# Reading a minibinder's interface with RNA polymerase subunit omega

A phenylalanine on one of the target's helices stood out at this site, ringed by small and aliphatic binder side chains. The target was the omega subunit of DNA-directed RNA polymerase from Campylobacterota, and the binder was an 82-residue miniprotein. All structures and binding changes here were computed predictions, not observations.

Target sequence: MQRMEEIAFKALNRVNNDRYLLANILFARIDELSKGAKPLVNMDVKKHKLTDIAMTEVAEGKIALSQIDQL

Starting binder: DDESDDAAARSLIRRLIQRYGDDGEFRLRIVTADGKTTSLTISGSEAKVVQKAAKEAERADNLDDIAEIVSEAAAALKKLSQ

Structure prediction before any mutation:
């Protein structure tokens, strides 16, 4: 299992080292996971922190920010 | 140029949070690798928590601190929704 620092490094590379964007992506995904969304990586929500799951999903390229809508 | 696009995206997110920080709403849309989308609607009080955490992540000394900062902010958001 990779350490979180290594996973975070890969996730940041996916978003061109934009920590602001990464934090927003993580918040959106953590909310969806807490509502029962299925992880896109081989990690069980009962065994792993949602933040760790979401960070890994970004690092592996399983999720990305698509659009920002004004309501 | 990639740097221009990234700077514009960060500026847009910050302007949306600043505009809706008290009583507005905005939606972040996430696409998965298989083309499906999910979304999160962020209200003004939740946007302040997100903005604070994003600023803390920018200043973090270690990359693993980013995950901790987001985890703590997510707990704060959950309390706001109760």
């Amino acid at each position: 299992m990779q350490r979180m620092e290594e996973i975070a490094f890969k996730a940041l590379n996916r978003v061109n080292n934009d920590r602001y964007l990464l934090a927003n992506i993580l918040f959106a995904r953590i909310d969806e996971l807490s509502k029962g969304a299925k992880p896109l990586v081989n990690m069980d929500v009962k065994k792993h922190k949602l933040t760790d799951i979401a960070m890994t999903e970004v690092a592996e390229g399983k999720i990305a920010l698509s659009q920002i809508d004004q309501l | 140029d990639d740097e221009s696009d990234d700077a514009a995206a960060r500026s847009l997110i910050r302007r949306l949070i600043q505009r809706y920080g008290d009583d507005g709403e905005f939606r972040l849309r996430i696409v998965t690798a298989d083309g499906k989308t999910t979304s999160l609607t962020i209200s003004g009080s939740e946007a302040k928590v997100v903005q604070k955490a994003a600023k803390e992540a920018e200043r973090a000394d270690n990359l693993d601190d980013i995950a901790e900062i987001v985890s703590e902010a997510a707990a704060a958001l959950k309390k706001l929704s109760q």

That phenylalanine was target F27. The binder's first strand also paired with the target's C-terminal strand. A script chose the changes, and each trial was built on and compared with the incumbent, the best design so far.

## Trial 1

The binder took E to S at position 25, R to H at 27, T to S at 41 and A to L at 60. The first three had touched target L71, while A60's backbone hydrogen-bonded to target R19. The set was predicted to destabilize the complex severely. No reliable pose emerged to show why.

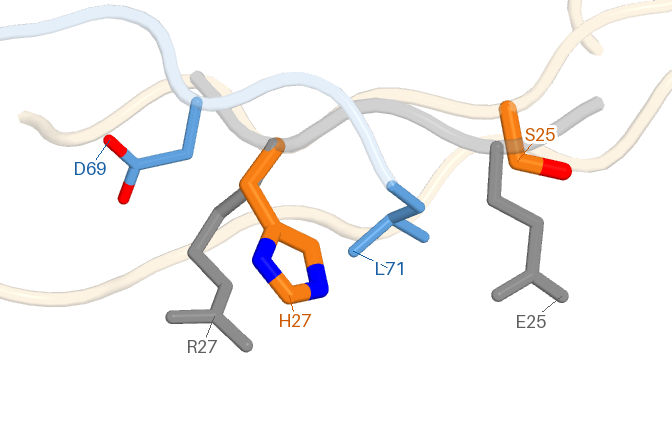
R to H at 27 and E to S at 25 (old side chains gray, new orange), with target D69 and L71 in blue. Throughout, dashed lines are the polar contacts of just the one model drawn; only those that persist from model to model count as bonds in the text.

## Trial 2

L to M at position 63 replaced a leucine lying against target A8, F9 and L12. Strong destabilization was predicted. The pose was uncertain, but this patch may prefer branched leucine to flexible methionine.

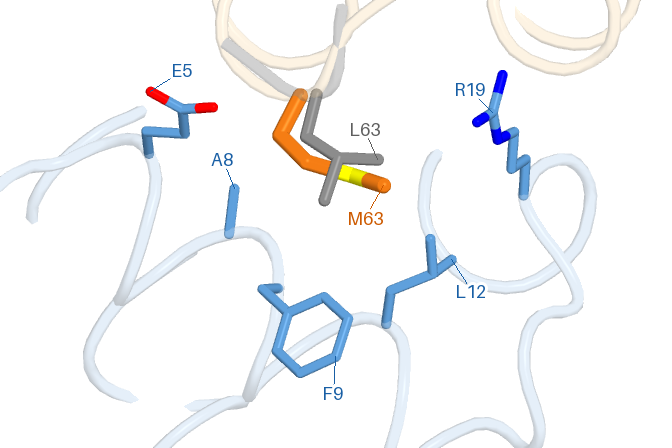
L to M at 63, with target A8, F9 and L12.

## Trial 3

I to V at position 66 shortened a side chain resting on target R19. This was predicted to destabilize the complex. Without a dependable pose, lost packing against the arginine's aliphatic stem was only a guess.

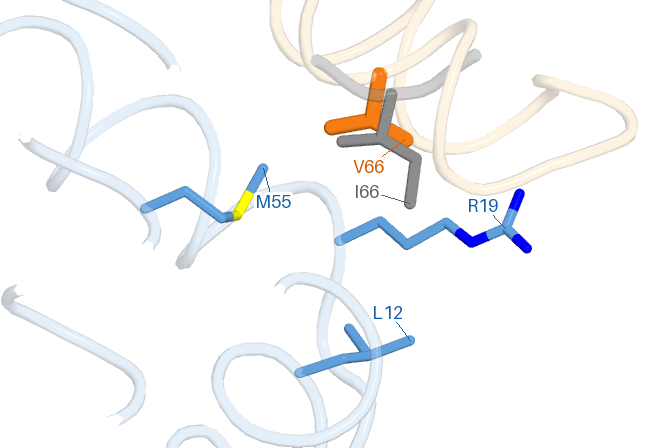
I to V at 66, near target L12, R19 and M55.

## Trial 4

The changes were L to W at position 40, L to E at 63, D to Y at 64 and A to I at 73. Binder L40 and A73 had touched target F27, and L63 and D64 the target's first helix. Together they were predicted to destabilize the complex. W40 hydrogen-bonded to target E32 but left F27, and E63 kept only target L12. Poorer hydrophobic coverage probably outweighed the new bond.

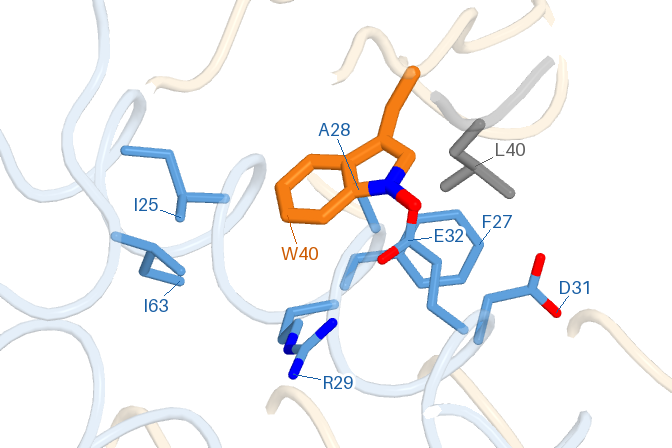
L to W at 40, with target F27, A28 and E32.

## Trial 5

This trial combined Y to A at position 20, R to H at 27, T to D at 32 and V to L at 50. Their target partners had included Q70, L71, I63 and F27, respectively. Predicted stability hardly moved. A20 lost its contact and D32 nearly did, but L50 added target N24. H27 kept the backbone bond to target D69, as expected for strand pairing, which uses main-chain atoms.

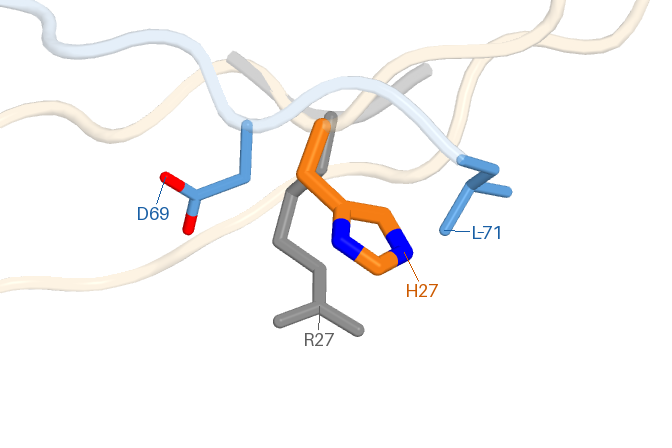
R to H at 27, beside target D69 and L71.

## Trial 6

V to A at position 50 trimmed a residue touching target F27. The complex was predicted to be about as stable as before. Alanine still reached the ring, as leucine had, suggesting some latitude in size here.

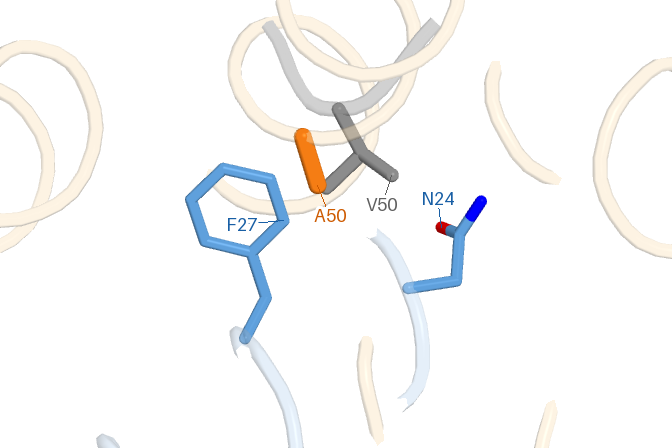
V to A at 50, with target N24 and F27.

## Trial 7

Next came L to M at position 40, E to K at 58, D to S at 64 and A to V at 74. On the target, the leucine had touched F27, A28 and D31, the glutamate Y20, and the aspartate M4 and E5; the alanine grazed F27 and I30. The prediction was a destabilized complex. V74 packed more closely, but the other three lost target D31, Y20 and M4, which may have cost more.

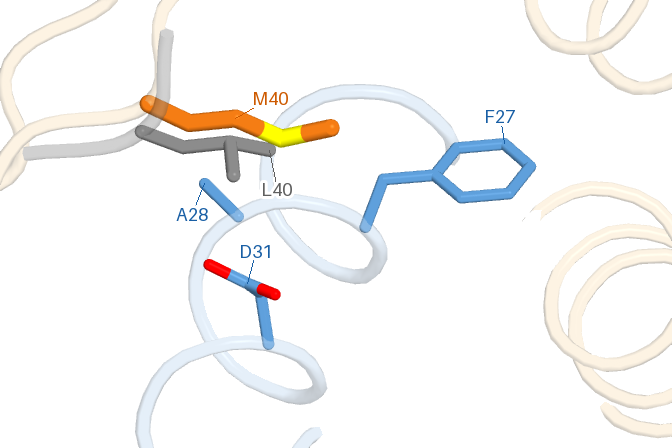
L to M at 40, with target F27, A28 and D31.

## Trial 8

R to K at position 14 altered a residue lying on target Y20. No real shift in stability was predicted. Lysine kept that contact, plausibly because it offers a similar stem and the same charge.

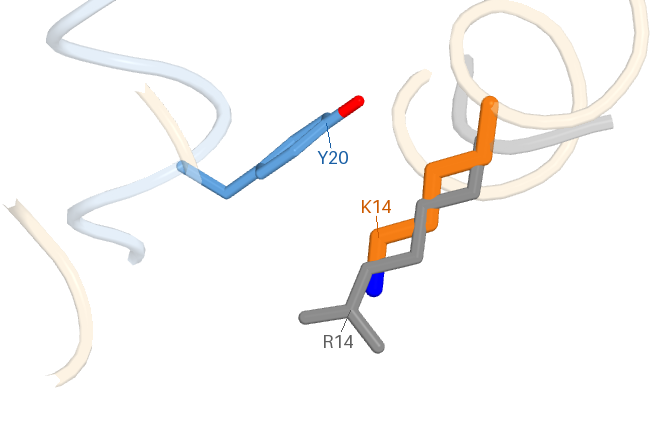
R to K at 14, beside target Y20.

## Trial 9

The binder received V to E at position 31, L to V at 40, I to F at 42 and A to S at 54. V31 had touched target A64 and S66, L40 the patch around target F27, and A54 target Y20; I42 had no lasting contact. The set was predicted to stabilize the complex greatly and became the incumbent.

F42 now met target F27, V40 retained target A28 and D31, and S54 hydrogen-bonded to target N24. E31 preserved the backbone bond to target A64. Aromatic packing beside a smaller neighbor, plus a new polar bond, could explain the gain, though no change was isolated.

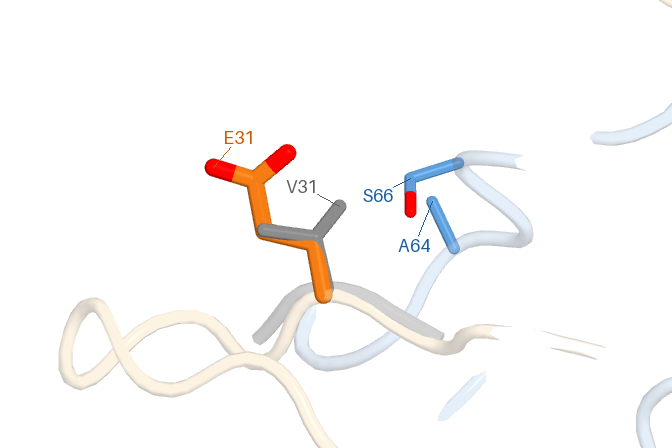
V to E at 31, with target A64 and S66.

## Trial 10

The first helix took A to T at position 7, R to L at 14, I to V at 17 and Y to F at 20. A7 had touched target N16, binder R14 had formed a salt bridge with target D18, and the other two had met target I68. These changes were predicted to destabilize the complex. The salt bridge vanished and T7 and V17 lost steady contact, all plausible contributors.

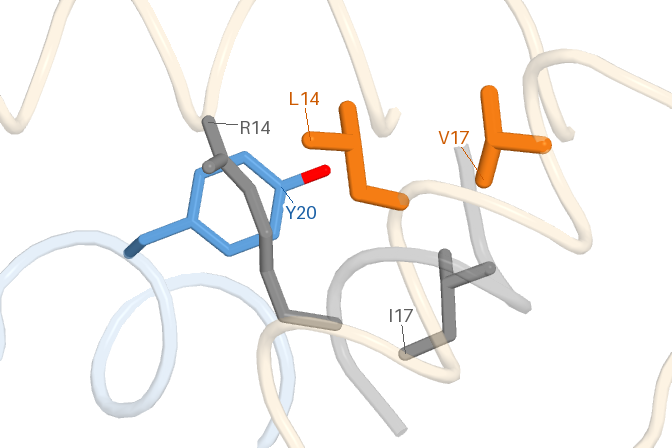
R to L at 14 and I to V at 17 near target Y20, with the old binder overlaid on the new pose.

## Trial 11

The changes were E to L at position 3, D to T at 5, R to I at 10 and T to S at 38. The first two had lacked steady partners, R10 had touched target R14, V15 and L21, and T38 had hydrogen-bonded to target E32. Predicted to stabilize the complex, this design became the incumbent.

L3 made backbone bonds to target R14 and G61, and T5 to target R14. I10 lay against target V15, N16, D18 and L21, while S38 kept its bond. A less acidic, more hydrophobic N-terminus may have settled more readily onto the target.

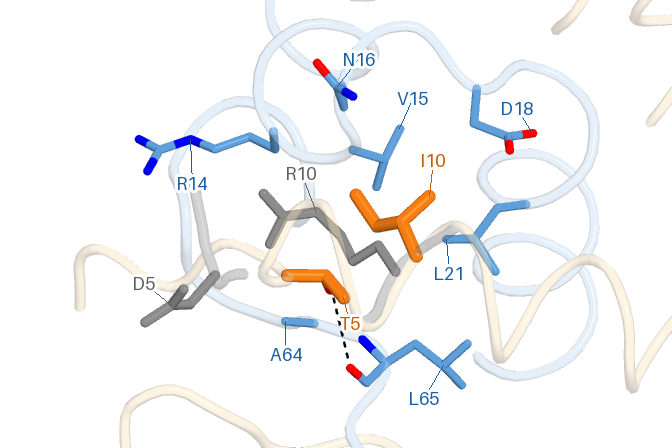
R to I at 10 and D to T at 5, with target R14, V15 and L21.

## Trial 12

This trial joined R to E at position 14, A to M at 33, E to I at 58 and I to K at 66. Their target partners had included D18, K62, Y20 and R19, respectively. A large destabilization was predicted, with no trustworthy pose. Repulsion was a reasonable suspect, since E14 would face target D18 and K66 target R19.

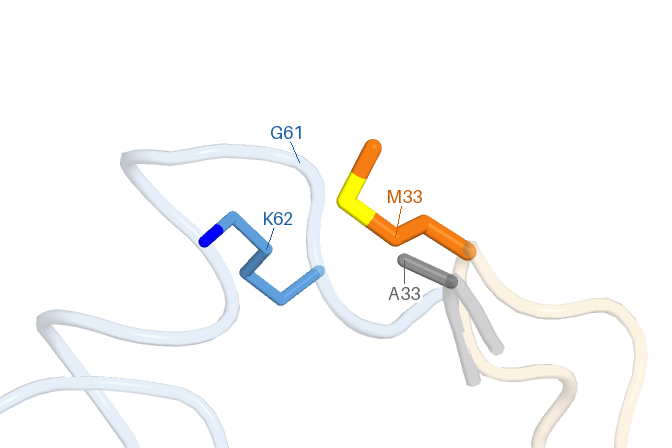
A to M at 33, with target G61 and K62.

## Trial 13

Y to L at position 20 replaced a ring lying along target I68, D69 and Q70. Stability was predicted to stay about level. Leucine still touched target I68 and Q70, so the ring seemed dispensable.

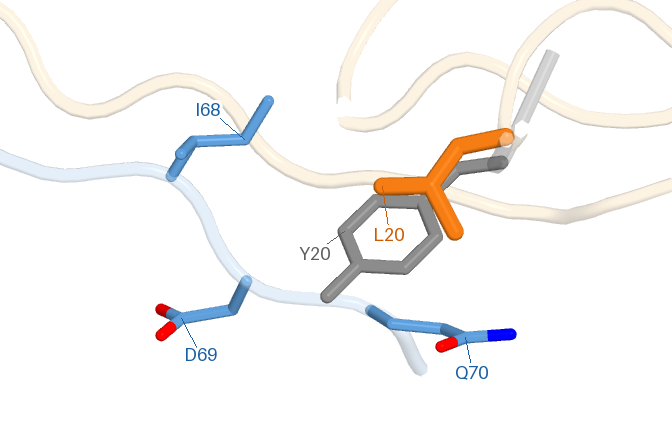
Y to L at 20, along target I68, D69 and Q70.

## Trial 14

The binder took Q to L at position 18, S to Y at 38, E to K at 58 and A to N at 74. Q18 and E58 had touched target Y20, S38 target E32, and A74 target I30. The predicted effect was roughly neutral. Y38 hydrogen-bonded to target D31 and K35, but L18 and K58 left target Y20, perhaps cancelling the gain.

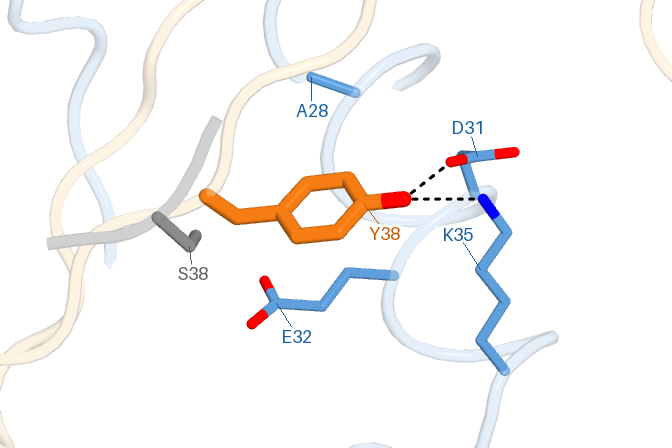
S to Y at 38, with target D31, E32 and K35.

## Trial 15

I to S at position 13 replaced a side chain touching target L65. This was predicted to stabilize the complex and was carried forward. S13 met target I68, while binder T5 gained target V15 and L65, and L3 gained target A64. The smaller residue may have made room for the N-terminal segment.

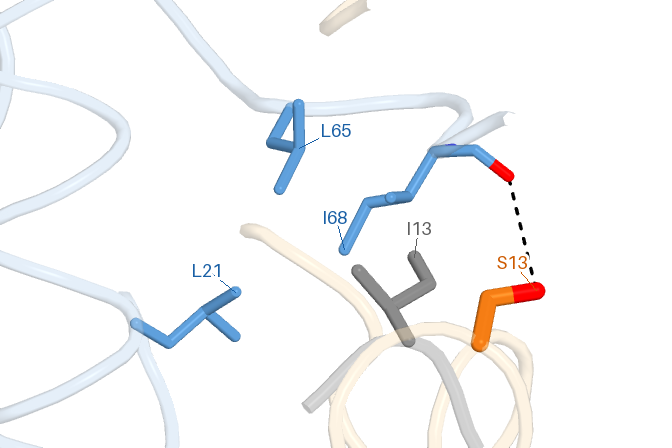
I to S at 13, with target L21, L65 and I68.

## Trial 16

L to K at position 12 changed a residue with no steady target partner. It was predicted to destabilize the complex. Lysine found no partner either, but binder T5 lost its bonds to target R14 and L65, suggesting an indirect effect on the N-terminus.

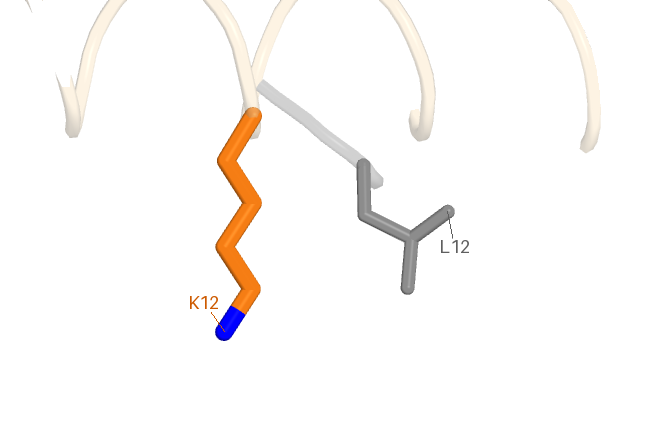
L to K at 12, with no target residue close enough to draw.

## Trial 17

The changes were R to W at position 29, I to V at 30, F to L at 42 and A to Q at 73. The first two had lain along the target's strand, the others against target F27. The complex was predicted to be sharply destabilized. No pose was reliable, though disturbing both regions at once could account for it.

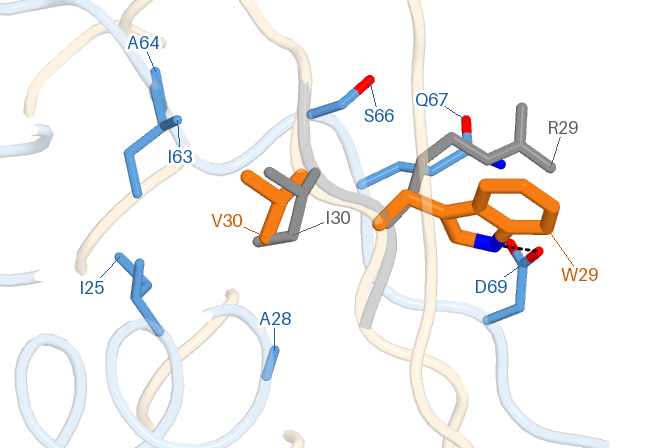
R to W at 29 and I to V at 30, with target A28, I63, S66 and Q67.

## Trial 18

Here S to T at position 4 accompanied Q to E at 18, F to A at 26 and R to T at 29. S4 had bonded to target R14, Q18 to target Y20, and binder R29 to target S66 and Q67; F26 only brushed the target. Destabilization was predicted. T4 and T29 kept their main bonds, while E18 lost its bond. Removing F26 might also have loosened the binder's fold, but the contacts left the cause unsettled.

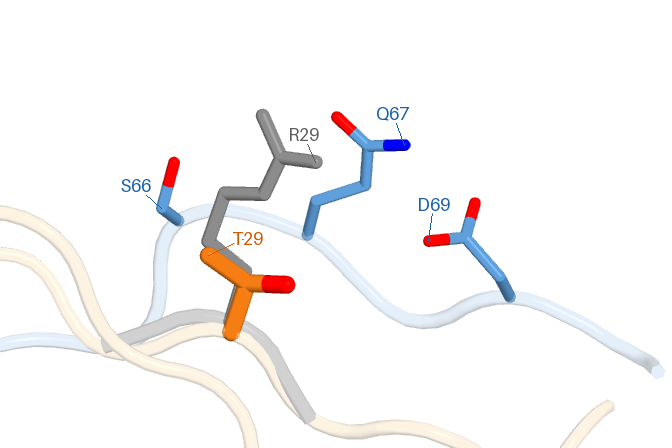
R to T at 29, with target S66, Q67 and D69.

## Trial 19

S to T at position 4 came with I to H at 17, Q to A at 18 and Q to K at 51. S4 had touched target R14, I17 target I68, and both glutamines target Y20. Predicted stability was essentially unchanged. H17 gained a hydrogen bond to target Y20 while K51 lost those to target Y20 and N24, possibly an even trade.

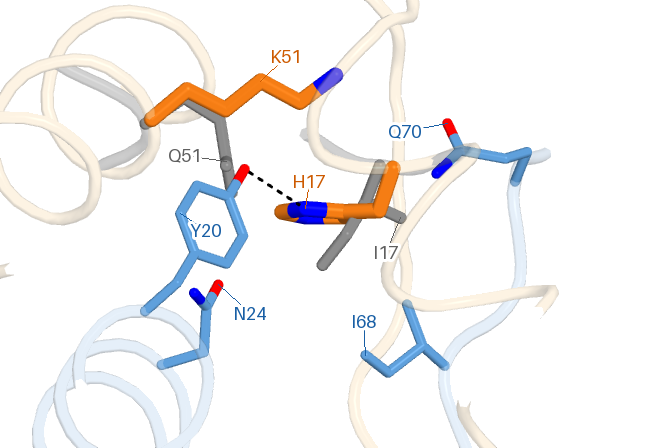
I to H at 17 and Q to K at 51, with target Y20, N24 and I68.

## What this target wanted

The best design came from trial 15 and also carried the changes of trials 9 and 11. It was predicted to form a far more stable complex than the starting binder.

Final binder: DDLSTDAAAISLSRRLIQRYGDDGEFRLRIETADGKTSSVTFSGSEAKVVQKASKEAERADNLDDIAEIVSEAAAALKKLSQ

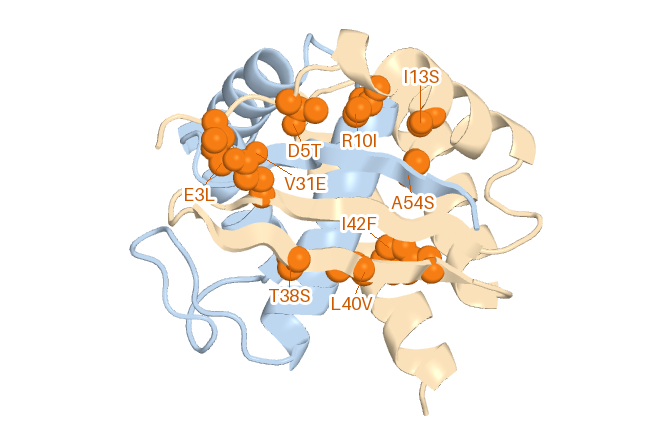
The final complex, with the target pale blue, the binder pale orange and side chains that differ from the start as orange spheres.

The predictions favored hydrophobic cover for target F27, supplied by binder F42, V70, A73 and L77, with a compact valine nearby at 40 and some freedom of size at 50. Binder positions 25 to 33 paired with the target's strand through the backbone, while the small hydroxyl side chains of S54 and S38 reached target N24 and E32.

They also favored an N-terminus lying on the target, with L3, T5, I10 and a small residue at 13, plus a positive side chain at 14 near target D18 and Y20. Leucine at 12 and 63 and isoleucine at 66 were best left alone, since a single change at each was predicted to destabilize the complex. On weaker evidence from combined changes, the predictions argued against thinning the packing on target F27 or adding like charges opposite target D18 and R19.